# Designing a minibinder for a bulb-type lectin domain

The target was a bulb-type lectin domain-containing protein from Silvanigrellaceae.

Target sequence: MKRLAMLSVIFAVPFIAEAKSILEPGETLTAGRVLQSPNGCFTLGFRDQGNLVLVNKSGTVIWSSGTFNSNATQLYINYGGDLKLLNSAGNPINWDTKTSGAYGFLRLQNDGNLVIYNDSFVPLWHIGTYNASCG

Starting binder, 87 residues: MKYEEEVKNLSEAELLAYMDALQIAFYEVTGSPEFLFMPDEESFEEFIDAVFEENPDKYTEEEKEELIEDFELYLALKEEAKEKRKQ

Modelled complex:
Amino acid sequence: MKRLAMLSVIFAVPFIAEAKSILEPGETLTAGRVLQSPNGCFTLGFRDQGNLVLVNKSGTVIWSSGTFNSNATQLYINYGGDLKLLNSAGNPINWDTKTSGAYGFLRLQNDGNLVIYNDSFVPLWHIGTYNASCG
Amino acid sequence: MKYEEEVKNLSEAELLAYMDALQIAFYEVTGSPEFLFMPDEESFEEFIDAVFEENPDKYTEEEKEELIEDFELYLALKEEAKEKRKQ
Repeated sequence: MKRLAMLSVIFAVPFIAEAKSILEPGETLTAGRVLQSPNGCFTLGFRDQGNLVLVNKSGTVIWSSGTFNSNATQLYINYGGDLKLLNSAGNPINWDTKTSGAYGFLRLQNDGNLVIYNDSFVPLWHIGTYNASCG
Repeated sequence: MKYEEEVKNLSEAELLAYMDALQIAFYEVTGSPEFLFMPDEESFEEFIDAVFEENPDKYTEEEKEELIEDFELYLALKEEAKEKRKQ
């Protein structure tokens, strides 16, 4: 891809079916479900009684929320663009991105980065894992 | 817009996949996420000029020009993805 990003060359990039890679405004991701990058390399899910963890195909942890034993069971992005962790009663634990942007959405990308964009596709927050190994 | 017709026929999933492919290339060259926040080709060109000055023998002028062109495509993909999400 370094040589050229012509549409015909880009079409050779794998289009992986049907993984959920976006958490939409007002949507909740519950423990037991995951986000996965479209290329299948990266998976975001809950572990360790409430730790939100991003792993590659080898199981290497690339990033975590650091919220183990918090009893978080829900990842939620509100319509104002703030990403929160909630327990099973729906109460926030002490973790959020503190982001503000109308209809913000969360995207797990093929580059390994986890990014919140507003509805104009302006990045509001990211974890900085843009150079992650697939494993 | 330069790539307007090429990108309009792509699904949101295809647009995002192409954006990701370009982002990987940009990260590989620059080691930095700064391109995420650049609004135009001129800003990216200034950034890439600085990168190439620090590494003058690593990349050819043709590779630099291709990367700048790729950023123009990236902006077109992003704009179309934004439009698709308004639906």

All structures and outcomes described here were computed, and none was measured by experiment.

## Helix 4, helix 2 and the loop

Trial 1 changed glutamate 66 to leucine in the binder's helix 4, after which binding was predicted to be looser. Neither version could be placed reliably on the target, so no contacts explained the difference. The starting binder remained the parent sequence, the design on which the next edit was made.

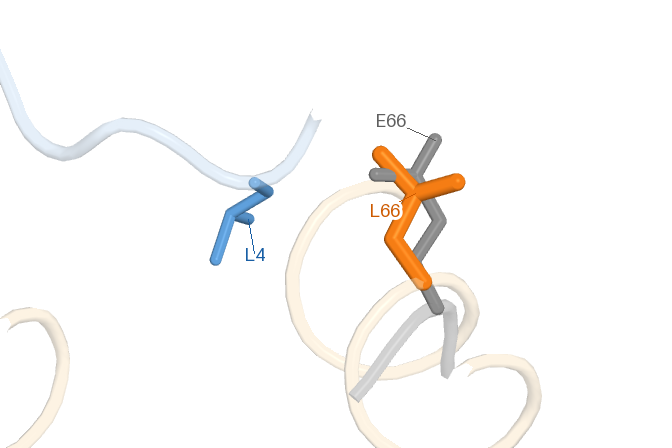
Glutamate 66 to leucine near the target's Leu4, with the old binder overlaid on the new pose, the old side chain gray, the new one orange and target residues blue. Each close-up shows one of several predicted models, with close polar atoms joined by dashes; the text follows the consensus of the predictions, so the two can differ.

In trial 2, changing methionine 19 to phenylalanine in helix 2 seemed to help predicted binding. The binder now had a well-defined pose, with Phe19 resting against the target's Tyr117 and Phe121. A rigid ring probably suited these aromatic neighbors better than flexible methionine did. The edit entered the parent sequence.

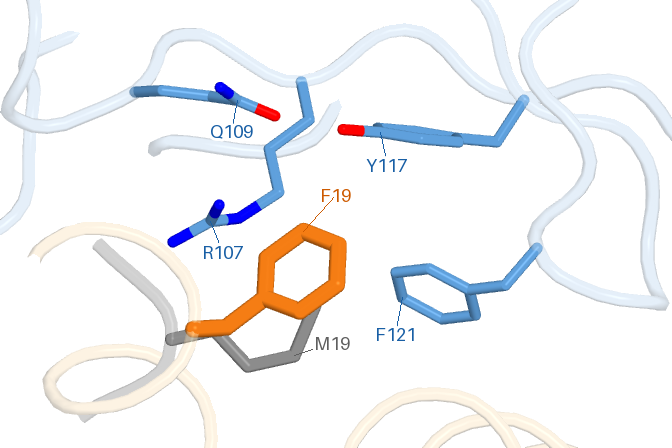
Methionine 19 to phenylalanine, with the target's Arg107, Gln109, Tyr117 and Phe121.

Trial 3 took leucine 36 to alanine in a binder loop, and predicted affinity was roughly maintained. Leu36 had leaned on the target's His126, whereas alanine only grazed the target's Pro123. The pose shifted: the binder's Gln23 lost hydrogen bonds to target Gln109 and Tyr117, and the binder's Pro33 left His126. The contacts did not explain why these losses cost so little. Leucine stayed.

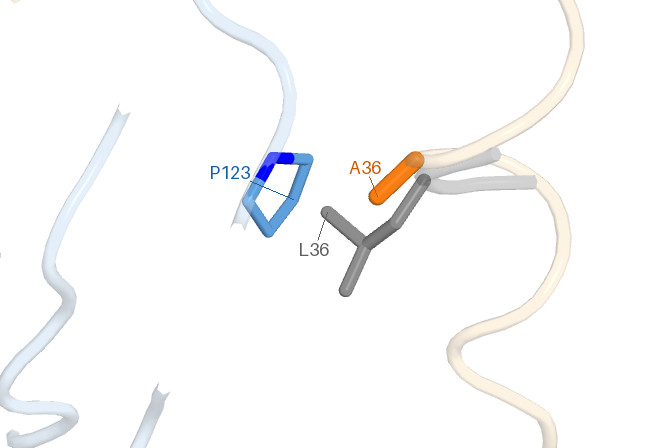
Leucine 36 to alanine near the target's Pro123, with the old binder overlaid on the new pose.

## Around the target's Arg107 and Phe121

After trial 4 changed aspartate 20 to glutamate in helix 2, the binder was predicted to bind far more loosely. Asp20 had formed a salt bridge with the target's Arg107, lain against its Gln109 and Asn110, and hydrogen-bonded to the Asn110 backbone. With glutamate, no reliable pose emerged. The charge was unchanged, so the extra methylene probably carried the carboxylate out of register with its partners. The edit was dropped.

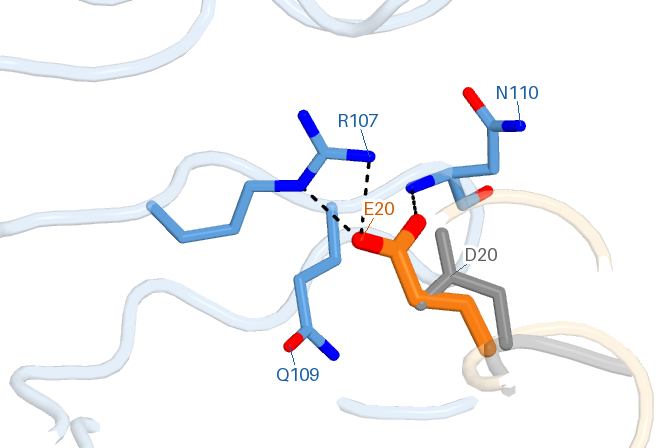
Aspartate 20 to glutamate, with the target's Arg107, Gln109 and Asn110.

In trial 5, changing arginine 85 to lysine in helix 4 appeared to hurt predicted binding badly. Arg85 had made a salt bridge with the target's Glu24 while lying against its Phe105 and Phe121, and the lysine variant could not be placed with confidence. Lysine kept the charge but lacked the flat guanidinium group, which likely served both the acid and the rings. Arginine was retained.

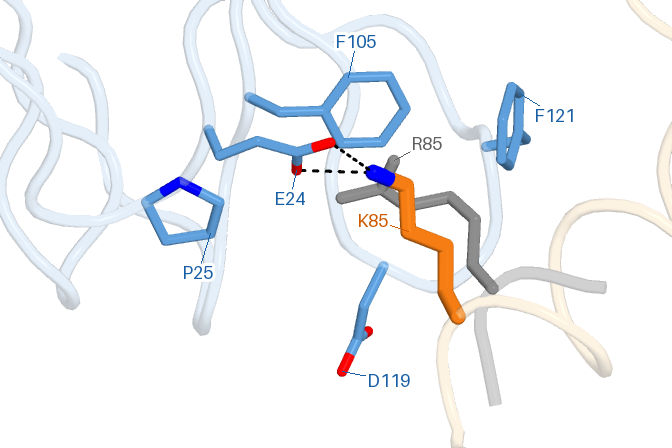
Arginine 85 to lysine, with target residues including Glu24, Phe105 and Phe121.

Trial 6 took leucine 16 to threonine in helix 2, and predicted affinity worsened sharply. Leu16 had nestled against the target's Arg107 and Phe121; with threonine, the pose became uncertain. Shorter, more polar and less favorable in a helix, threonine probably could not supply the same nonpolar surface. Leucine stayed.

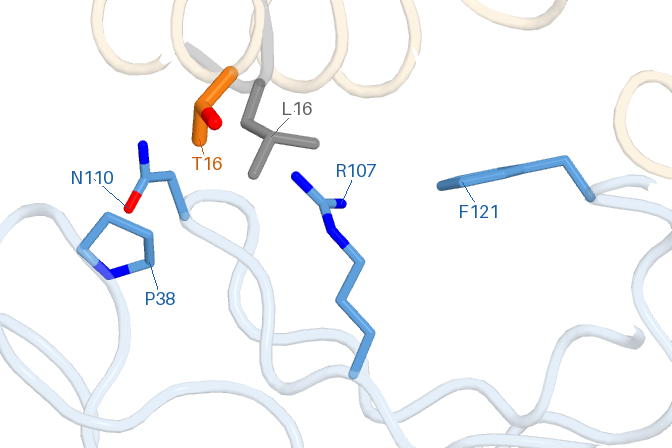
Leucine 16 to threonine, with target residues including Arg107 and Phe121.

After trial 7 changed alanine 81 to aspartate in helix 4, binding was expected to be much looser. Ala81 had sat against the target's Phe121, and the variant had no dependable pose. A carboxylate pressed against that ring would probably lose water without gaining a polar partner. The edit was discarded.

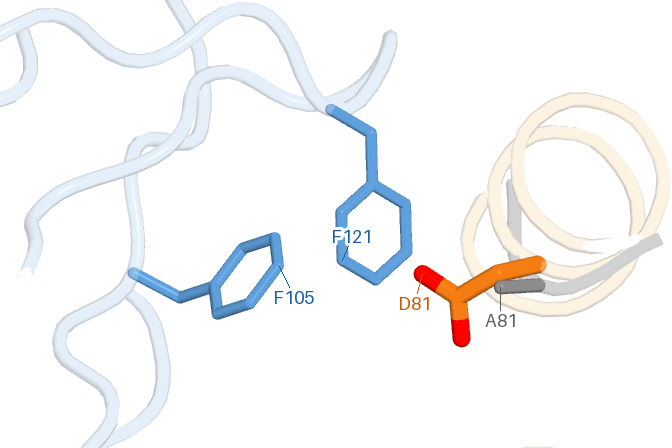
Alanine 81 to aspartate, with the target's Phe105 and Phe121.

## The loop and the outlying positions

In trial 8, changing proline 33 to serine in the loop seemed to help predicted binding. Pro33 had rested on the target's His126 and Tyr130, while serine merely brushed its His126 and Gly128. The binder's Leu36 gained contact with target Pro123, although the binder's Gln23 lost its hydrogen bond to target Tyr117. Removing proline's backbone constraint may have let the loop settle better. Ser33 joined Phe19 in the parent sequence.

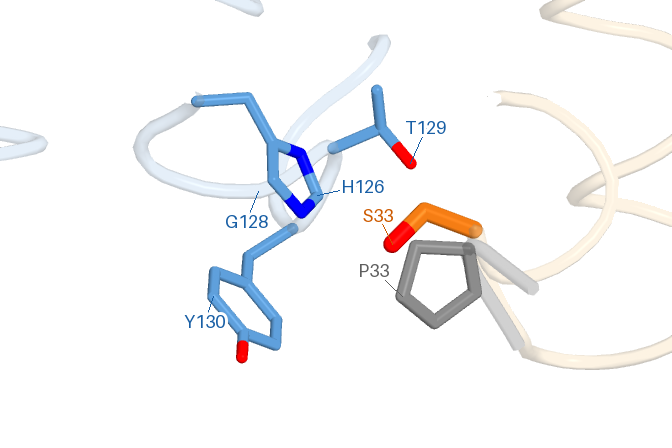
Proline 33 to serine, with the target's His126, Gly128, Thr129 and Tyr130.

Trial 9 took glutamate 45 to lysine in helix 3, and predicted affinity improved. Neither side chain made lasting contact with the target, so the contacts offered no explanation. Reversing a charge on this acidic binder might have altered its internal or long-range electrostatics. Lys45 was carried forward in the parent sequence.

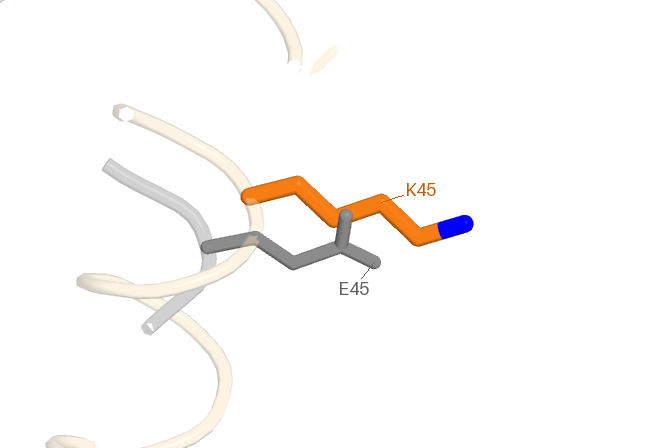
Glutamate 45 to lysine, with no target residue close enough to draw.

After trial 10 changed glutamate 4 to lysine in helix 1, the binder was predicted to bind about as before. Neither residue engaged the target consistently. This was the same charge reversal as at position 45, which suggested that net charge alone did not account for that gain. The edit was not kept.

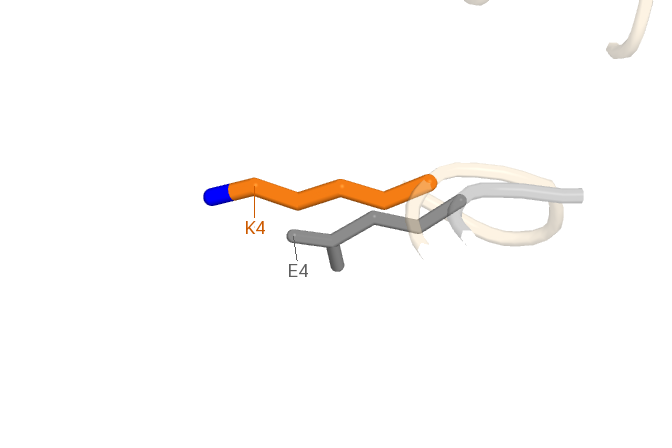
Glutamate 4 to lysine, with no target residue within drawing range.

In trial 11, changing glutamate 69 to aspartate in helix 4 appeared to hurt predicted binding. Neither acid held a persistent contact with the target, leaving the loss unexplained at the interface. Aspartate's lower helix propensity was one possible cause. Glutamate stayed.

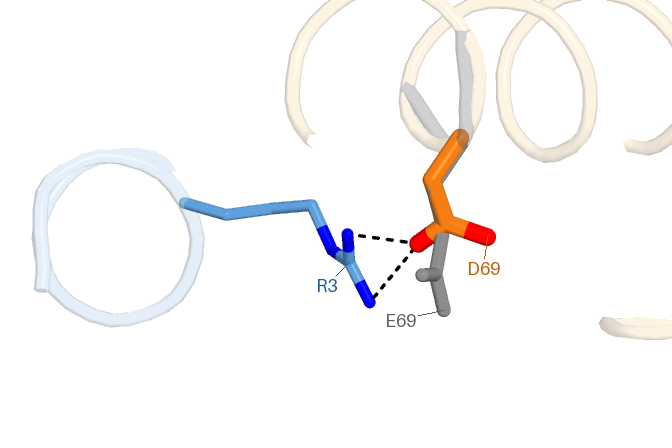
Glutamate 69 to aspartate near the target's Arg3, with the old binder overlaid on the new pose.

## Along helix 2 and into the loop

Trial 12 took phenylalanine 19 to isoleucine, and predicted affinity worsened. Isoleucine still touched the target's Phe121 but no longer reached its Tyr117. The binder also lost hydrogen bonds from Gln23 to target Gln109 and from Glu28 to target Tyr130, and its Leu36 left Tyr117. Since methionine had also fared worse, the ring's shape and reach probably mattered beyond simple hydrophobicity. Phe19 remained.

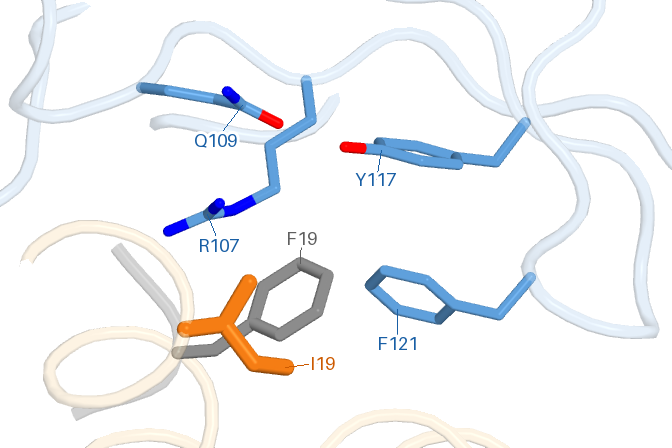
Phenylalanine 19 to isoleucine, with the target's Arg107, Gln109, Tyr117 and Phe121.

After trial 13 changed aspartate 20 to glutamate, this time in the newer parent sequence, binding was again predicted to be far looser. Aspartate's salt bridge to the target's Arg107 and its contacts with target Gln109 and Asn110 gave way to an uncertain pose. Ser33 and Lys45 had apparently not eased the need for the shorter acid, which was retained.

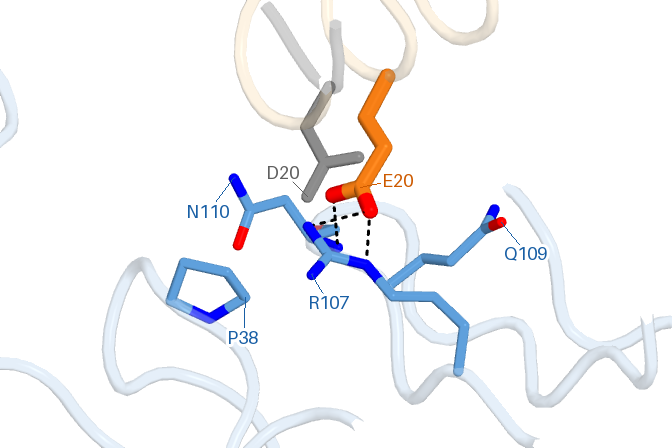
Aspartate 20 to glutamate, with the target's Pro38, Arg107, Gln109 and Asn110.

In trial 14, changing valine 29 to arginine in helix 2 seemed to hurt predicted binding. Valine had had no regular partner on the target, whereas arginine came close to the target's Arg3 and probably repelled it. The binder's Tyr18 gained contacts with target Leu4 and Ser8, and its Ala21 with target Phe11, but its Leu36 lost target Val115 and Tyr117. The edit was dropped.

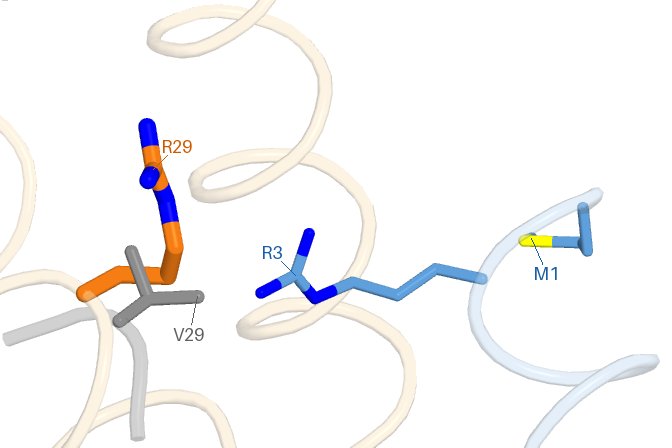
Valine 29 to arginine, with the target's Met1 and Arg3.

Trial 15 took leucine 36 to tyrosine in the loop, and predicted affinity fell. By now Leu36 lay against the target's Val115, Tyr117, Pro123 and His126. Tyrosine kept Pro123 and hydrogen-bonded to the target's Gln109, Asp111 and Asn113. The binder's Ser33 gained contact with target Tyr130, but its Glu28 lost the hydrogen bond there and its Phe37 left His126. Because alanine had been tolerated in an earlier parent sequence, the likely problem was fitting a bulky polar ring, more than losing leucine. Leu36 stayed.

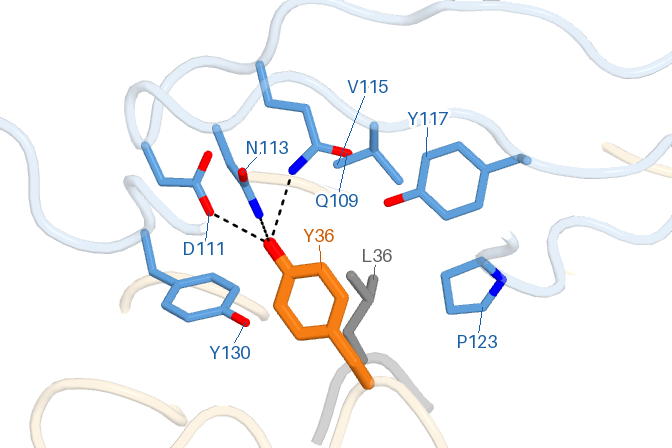
Leucine 36 to tyrosine, with target residues including Gln109, Asp111, Asn113 and Pro123.

After trial 16 changed tyrosine 18 to tryptophan in helix 2, the binder was expected to bind much as before. Tyr18 had rested on the target's Phe11, while tryptophan lay against its Met6, Leu7, Val9 and Ile10. One hydrophobic contact surface had apparently been traded for another of similar value. Tyrosine was retained.

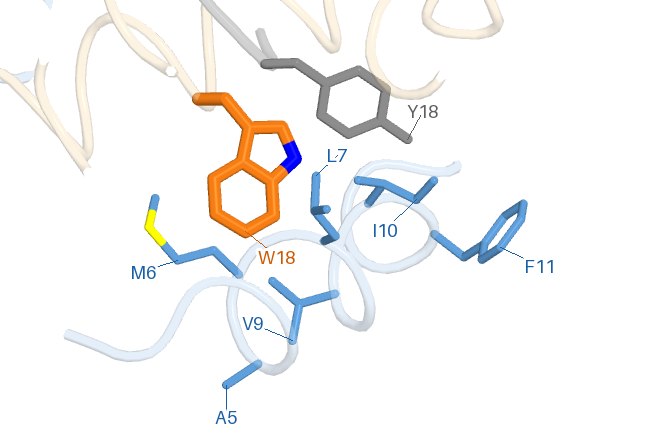
Tyrosine 18 to tryptophan, with the target's Ala5 through Phe11.

In trial 17, changing leucine 16 to phenylalanine seemed to do little to predicted binding. The ring preserved leucine's contacts with the target's Arg107 and Phe121 and also reached its Ile22. Set beside the threonine result, this suggested that the site needed nonpolar bulk but was lenient about shape. The edit was not kept.

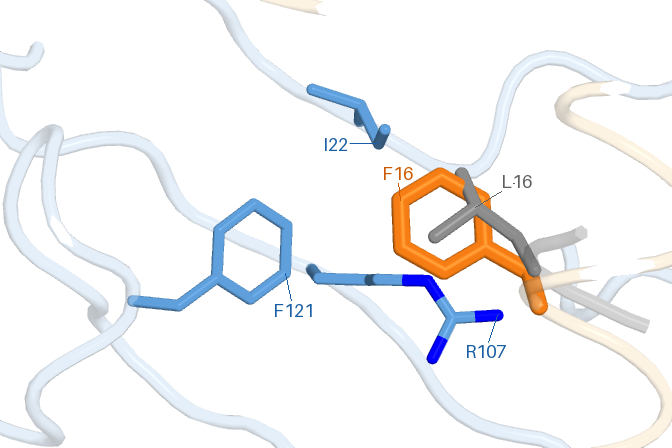
Leucine 16 to phenylalanine, with the target's Ile22, Arg107 and Phe121.

Trial 18 took serine 33 to threonine, and predicted affinity was essentially maintained. Like serine, threonine skimmed the target's His126 and Gly128, and it added a faint touch on target Asn113. This fitted the idea that replacing proline had mattered more than any contact made by its successor. Serine stayed.

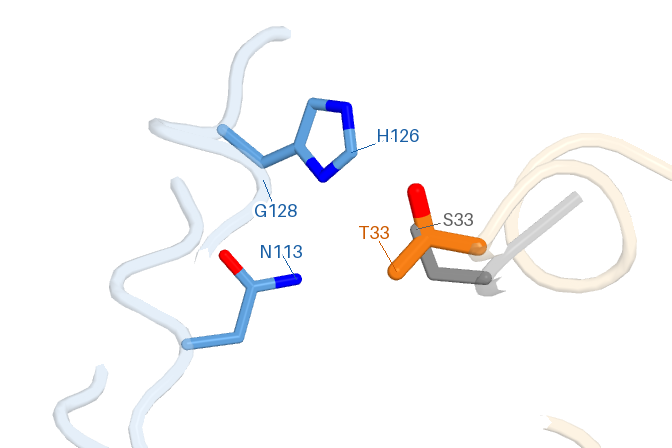
Serine 33 to threonine, with the target's Asn113, His126 and Gly128.

After trial 19 changed glutamine 23 to leucine in helix 2, binding was predicted to be looser. Gln23 had hydrogen-bonded to the target's Gln109, whereas leucine only grazed Gln109 and the nearby Asp111. The binder's Tyr27 gained contact with target Asn131, but its Glu28 lost the hydrogen bond to target Tyr130 and its Leu36 left target Tyr117. A nonpolar side chain probably suited these polar neighbors poorly. The edit was discarded.

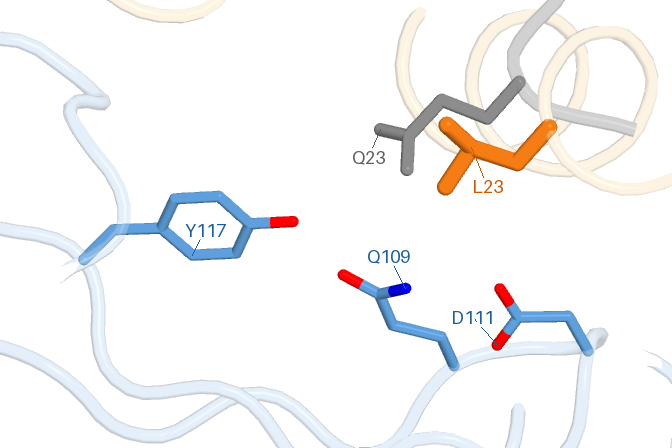
Glutamine 23 to leucine, with the target's Gln109, Asp111 and Tyr117.

## The interface as a whole

The best design carried methionine 19 to phenylalanine, proline 33 to serine and glutamate 45 to lysine. It had a confidently modelled interface and was predicted to bind far better than the starting binder.

Final binder: MKYEEEVKNLSEAELLAYFDALQIAFYEVTGSSEFLFMPDEESFKEFIDAVFEENPDKYTEEEKEELIEDFELYLALKEEAKEKRKQ

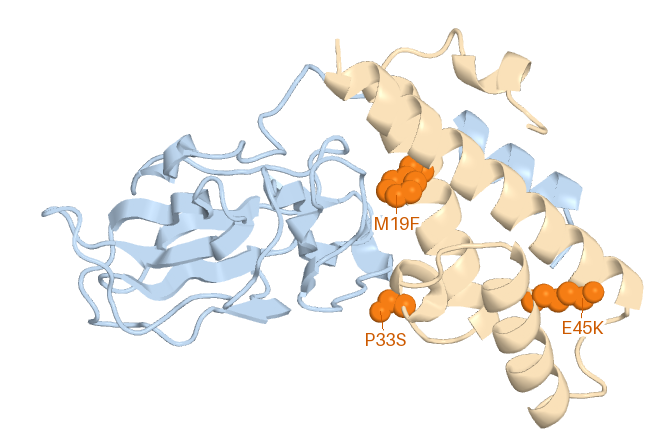
The final complex, with the target pale blue, the binder pale orange and the side chains that differ from the start as orange spheres.

The predictions favored a binder that surrounded the target's Phe121. That meant an aromatic ring at binder position 19 that also reached target Tyr117, a large nonpolar residue at 16, and alanine over aspartate at 81. They also favored precise polar partners: binder Asp20 for the target's Arg107 and Asn110 backbone, Arg85 for its Glu24 and neighboring rings, and Gln23 for its Gln109.

In the binder's loop, serine or threonine suited position 33, and leucine, or earlier alanine, suited 36. Position 18 accepted tyrosine or tryptophan, and Lys45 was favored for reasons the contacts did not reveal. The binder's Ile24, Tyr27 and Glu28 gathered around target Tyr130, and its Asp70 paired with target Arg3, but these positions went untested.

The predictions argued against short polar or acidic residues at binder positions 16 and 81, leucine at 23, tyrosine at 36, and a positive charge at 29 near the target's Arg3. Above all, they favored keeping Asp20 and Arg85 exactly, since even replacements of the same charge cost the binder its modelled pose.